User: How can a nanobody grip a site where greasy side chains lie among charged ones? The target is a deaminase from Actinoplanes.

Target sequence: MTPDELVRATITAAEDGMAAGEMPIGAVVEYGGEIIATAYTQDRRRQQRLVHADLLAMTDADGQLGWRPRTHPVRLAVNLEPCLMCMGAAMALRVDEVYFGLESPADGAADLGSVWNV

Starting nanobody: QVQLQESGGGLVQAGGSLRLSCAASGNTFNTFAMGWYRQAPGKEREFVASILAGGSLVYADSVKGRFTISRDNAKNTVYLQMNSLKPEDTAVYYCAVIILEGRTYEDLREYWGQGTQVTVSS

Advisor: It has to cover nonpolar surface without leaving charges stranded away from water. Every structure and outcome here is computed rather than measured, with effects on binding judged from predicted complexes. Numbering runs sequentially along each chain, and each step mutates the reference, the best nanobody so far.

User: What does L52I+Y105R do?

Advisor: It outperforms the start in silico and becomes the reference. In CDR2, I52 keeps leucine's contact with target P24 and adds the helix residues A14, E15 and M18. In CDR3, R105 still lies against target I25 and H52, but turns a hydrogen bond with D43 into a salt bridge and also bonds to T41. Either mutation could be responsible.

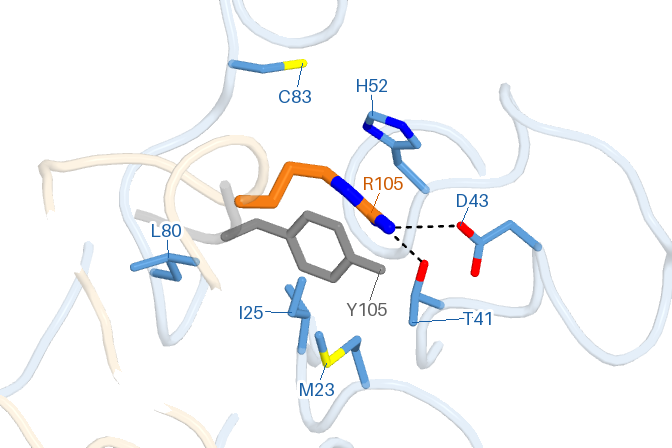
Y105R near target T41, D43 and H52, with the old side chain gray, the new one orange and the target blue. Throughout, dashed lines are the polar contacts of just the one model drawn; a bond that most other predictions lack is treated as absent in the text.

User: And V58S+I98W+E106Y?

Advisor: This outperforms the reference in silico and is carried forward. The pose shifts, and CDR3's W98 covers target M18 and P24 instead of M23 and P24, a plausible seat for a broad ring. Y106 rests on target C83, which glutamate only grazed, while position 58 stays against target E15. The individual effects cannot be separated.

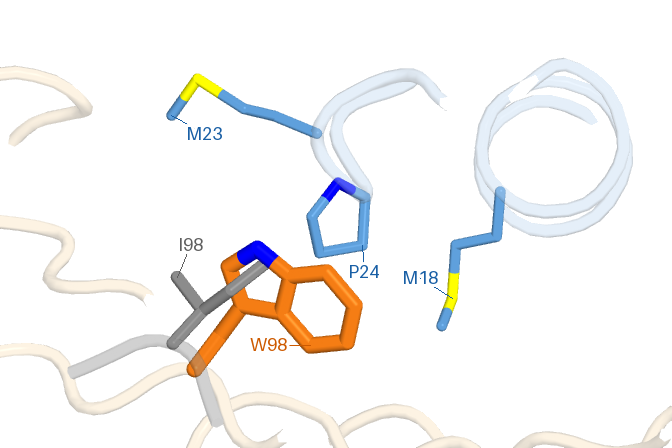
I98W with target M18, M23 and P24.

User: What about F32Y+R105K+E110S?

Advisor: It underperforms badly in silico. In the reference, CDR1's F32 contacts target P24, N79 and L80, while R105 and E110 pair with target D43 and R44. The variant has no reliable predicted placement, so its contacts cannot explain the drop.

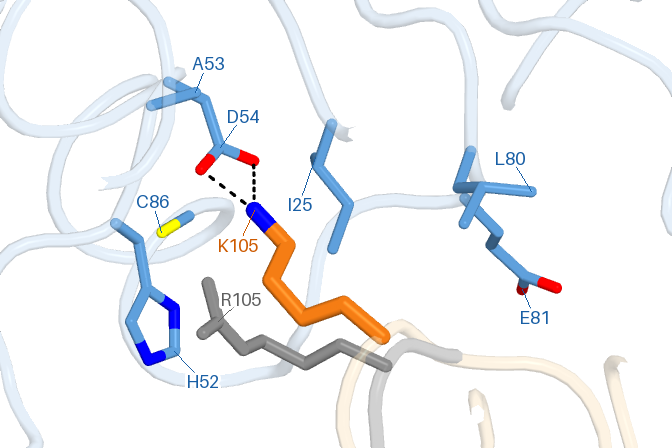
R105K with target I25, H52 and D54.

User: How does S56R+S58E fare?

Advisor: The pair underperforms in silico. Both CDR2 serines sit by target E15. R56 hydrogen-bonds to it through the backbone, with no salt bridge, and E58 brings a negative charge close to it. Repulsion is a likely cost.

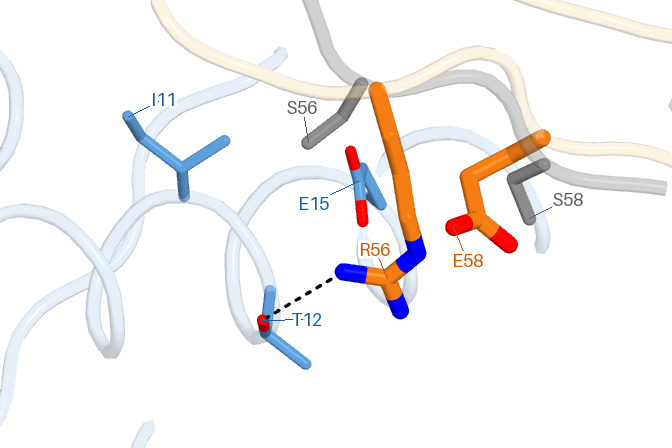
S56R+S58E with target I11, T12 and E15.

User: What happens with F32Y+E110G?

Advisor: In silico, it underperforms by a wide margin. Y32 keeps target P24 and hydrogen-bonds to N79, but leaves L80. Glycine removes the CDR3 salt bridge to target R44. Either loss could matter.

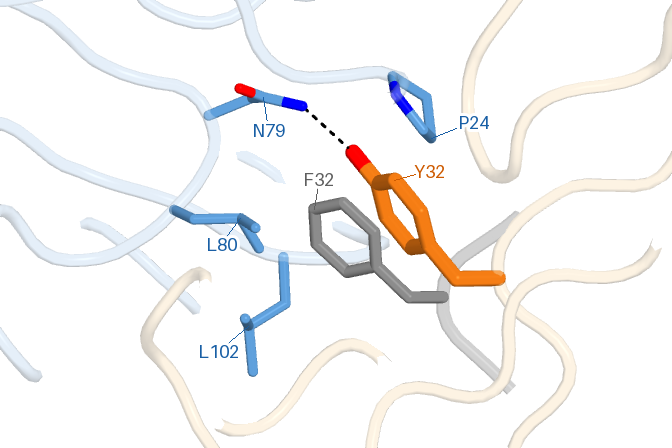
F32Y with target P24, N79, L80 and L102.

User: And A53G alone?

Advisor: It outperforms the reference in silico and replaces it. Neither residue makes much contact at this CDR2 position, but F32 now reaches target L102, while I52 loses target P24 and L108 loses target M23. Removing the methyl may let the loop settle differently, though the contacts give no clear explanation.

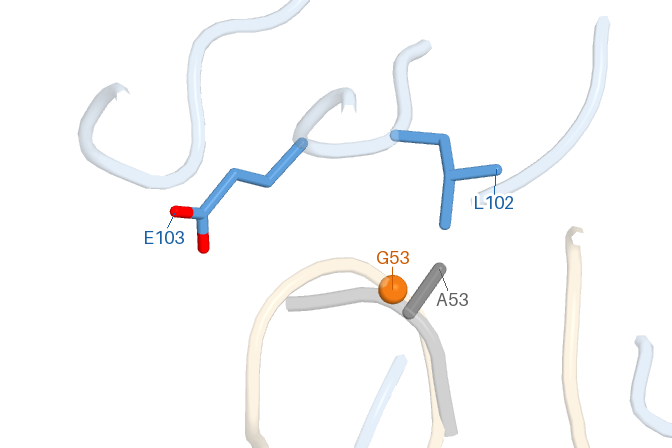
A53G with target L102 and E103.

User: What does R105S do?

Advisor: Serine underperforms in silico. It only brushes target I25 and H52 and gives up the bonds to T41 and D43. As a lone mutation, it suggests that arginine's reach and charged tip earn their place.

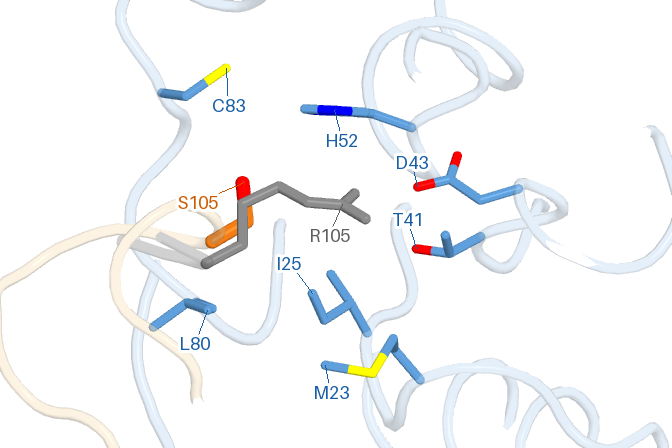
R105S with target I25, T41, D43 and H52.

User: How about A33V+R103H?

Advisor: This step underperforms heavily in silico. V33 in CDR1 adds target M18, but framework Y37 loses its hydrogen bond to that residue's backbone. In CDR3, the shorter, mostly neutral histidine drops the salt bridge to target E81. Crowding and lost charge pairing may both contribute.

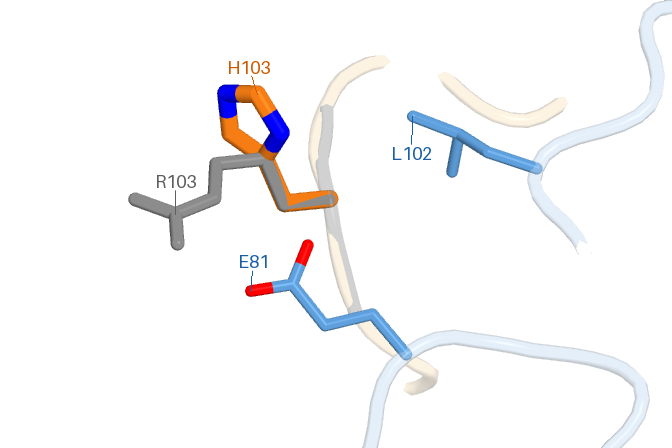
R103H with target E81 and L102.

User: And S50E+S56K+L57E, all in CDR2?

Advisor: Together they underperform severely in silico. E50 keeps serine's contact with target M18 but puts an acid beside E15. K56 loses serine's hydrogen bond to that glutamate, and position 57 goes from marginal contact to nothing steady. Repulsion again seems plausible.

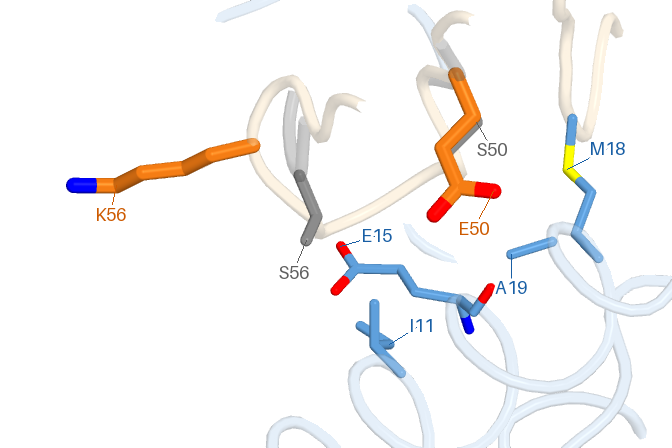
S50E+S56K with target E15, M18 and A19.

User: What comes of L108P?

Advisor: Proline greatly underperforms leucine in silico. It retains target I25 and adds M23, but the pose moves and F32 comes off target N79 and L102. Proline's constrained backbone may reshape CDR3, outweighing the added contact.

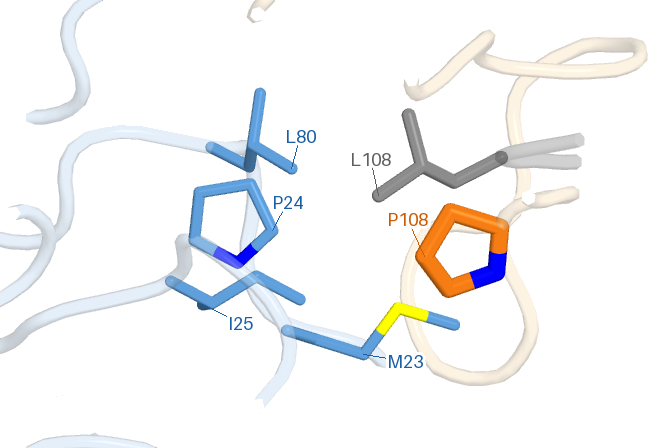
L108P with target M23, P24 and I25.

User: What about F32S?

Advisor: It underperforms in silico. Phenylalanine spans target P24, N79, L80 and L102, whereas serine merely skims L102. This largely nonpolar patch probably needs a bigger hydrophobic cover.

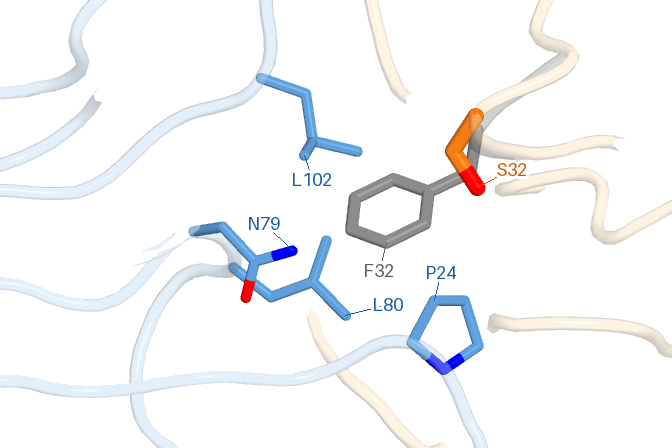
F32S with target P24, N79, L80 and L102.

User: How does S58R+L108R compare?

Advisor: It underperforms sharply in silico. R58 adds salt bridges to target E15 and D16, but R108 trades target I25 for M23, the pose shifts, and R103 loses target E81. A charge in leucine's nonpolar seat may cost more than the new pairs repay.

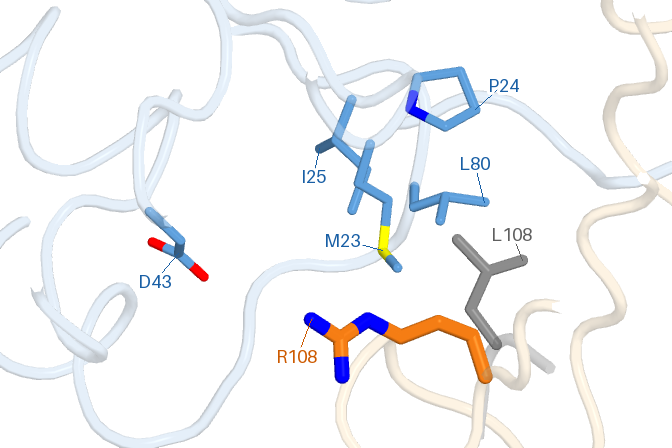
L108R with target M23, I25 and D43.

User: And G53Y+T104D?

Advisor: In silico, this underperforms the reference. Y53 makes hardly any contact despite its size, and CDR3's D104 touches target C83 as threonine does. S56 loses its hydrogen bond to target E15, a possible indirect cost.

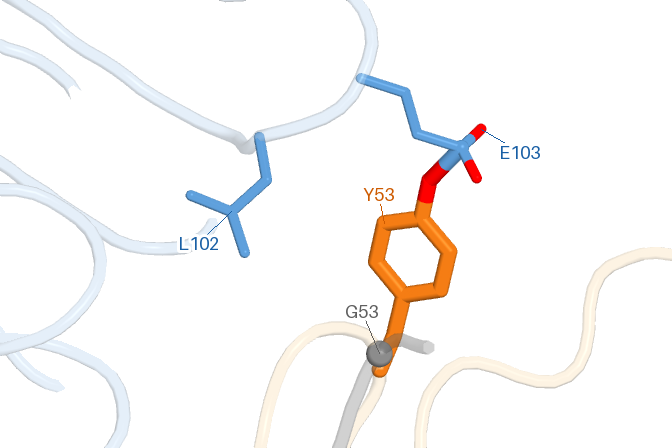
G53Y with target L102 and E103.

User: What does A33F+G54R give?

Advisor: A design that underperforms by a long way in silico. F33 spreads from target P24 onto A14, E15 and M18, while I52 loses target A14 and M18, suggesting that the two compete for space. In CDR2, R54 turns a faint contact with target E103 into a salt bridge, without rescuing the pair.

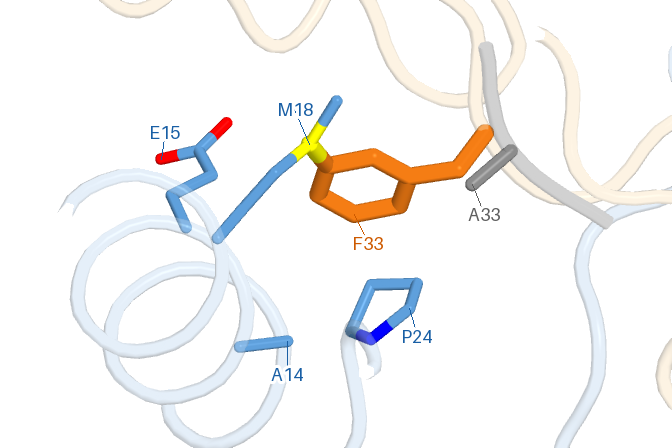
A33F with target A14, E15, M18 and P24.

User: How about W98Y?

Advisor: It roughly ties in silico, so the reference keeps tryptophan. Tyrosine preserves the contacts with target M18 and P24 and adds M23. Either aromatic ring appears to serve.

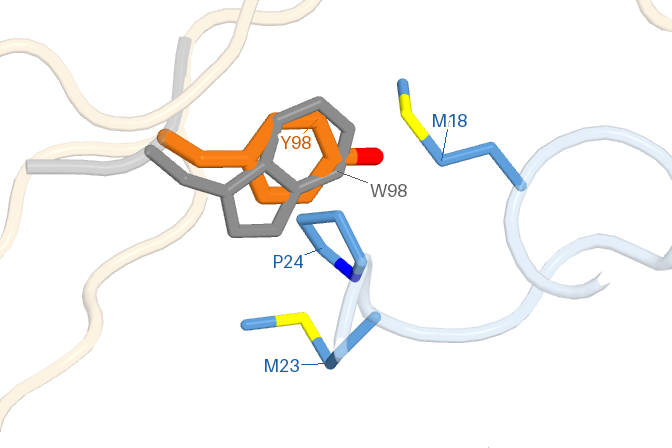
W98Y with target M18, M23 and P24.

User: And G53V+Y106F?

Advisor: The combination underperforms in silico. V53 presses on target E103 and S104, where glycine makes little contact, and F106 adds target H52 to C83. However, F32 loses target L102 and S56 its bond to target E15. A side chain at 53 may disturb its neighbors.

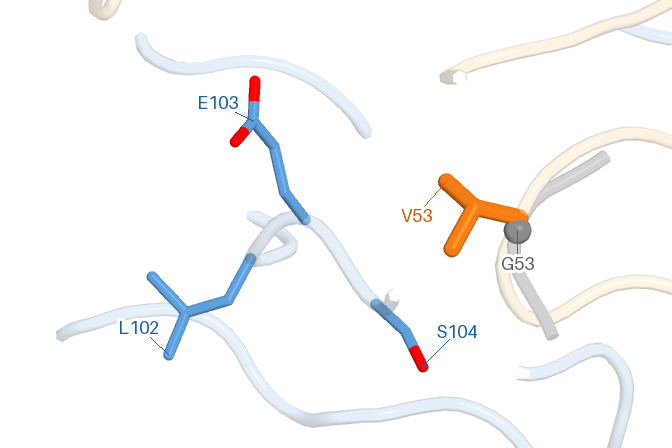
G53V with target L102, E103 and S104.

User: What happens with L108E?

Advisor: Glutamate underperforms drastically in silico. It leaves target I25 and finds no stable partner. The pose shifts, and L100 comes off target L80. A carboxylate is probably too costly to bury on this nonpolar surface.

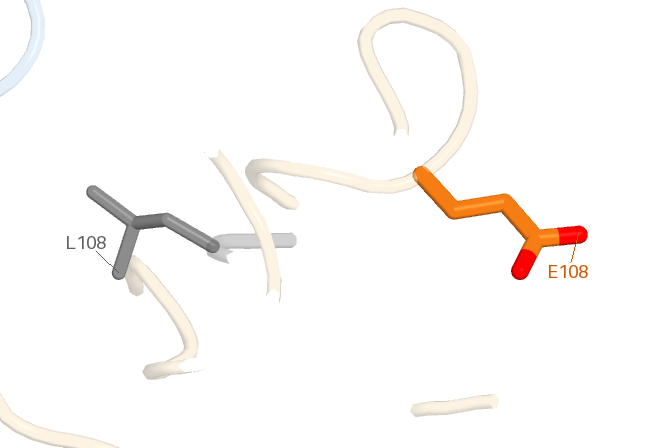
L108E with the old binder laid onto the new pose and no target residue near enough to draw.

User: What about F32M+S50Q+L57I?

Advisor: It strongly underperforms in silico. M32 keeps only target L80 from the ring's patch. Q50 stays on target M18 and bonds to the backbone of E15, but framework F47 loses target M18. Position 57 remains peripheral. Losing the ring or crowding at 50 could explain the result.

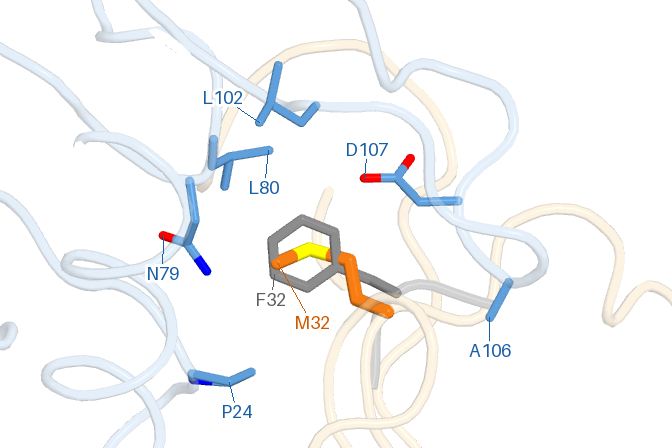
F32M with target P24, N79, L80 and L102.

User: Which design is best overall?

Advisor: The one carrying L52I+A53G+V58S+I98W+Y105R+E106Y, which far outperforms the start in silico and has a confidently predicted interface.

Final nanobody: QVQLQESGGGLVQAGGSLRLSCAASGNTFNTFAMGWYRQAPGKEREFVASIIGGGSLSYADSVKGRFTISRDNAKNTVYLQMNSLKPEDTAVYYCAVWILEGRTRYDLREYWGQGTQVTVSS

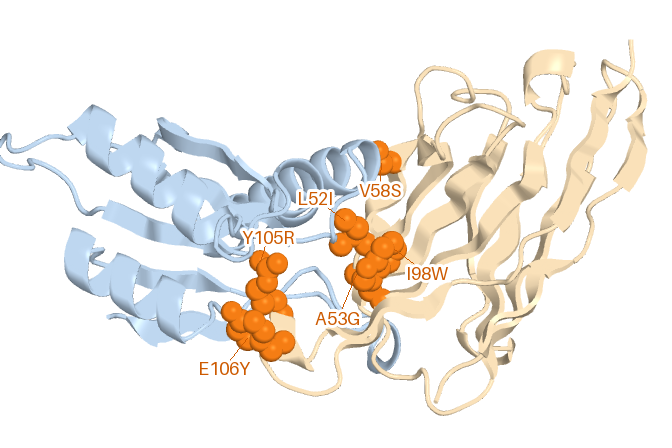
The whole final complex, with the target pale blue, the binder pale orange and side chains that differ from the start as orange spheres.

User: So what does this target want from a binder?

Advisor: The predictions favor nonpolar cover flanked by matched charges. Single mutations support phenylalanine at 32 over target P24, L80 and L102, leucine at 108 against target I25, and arginine at 105 reaching target T41 and D43. They also favor glycine over alanine at 53, and accept tryptophan or tyrosine at 98 over target M18 and P24.

Combined mutations give less certain support to I52 against the target helix, small residues at 33 and 50, and salt bridges from R103 to target E81 and from E110 to target R44.

The predictions argue against acids near target E15, proline or charge at 108, and bulk at 33 or 53. They tend not to reward a new contact that comes at the expense of established ones.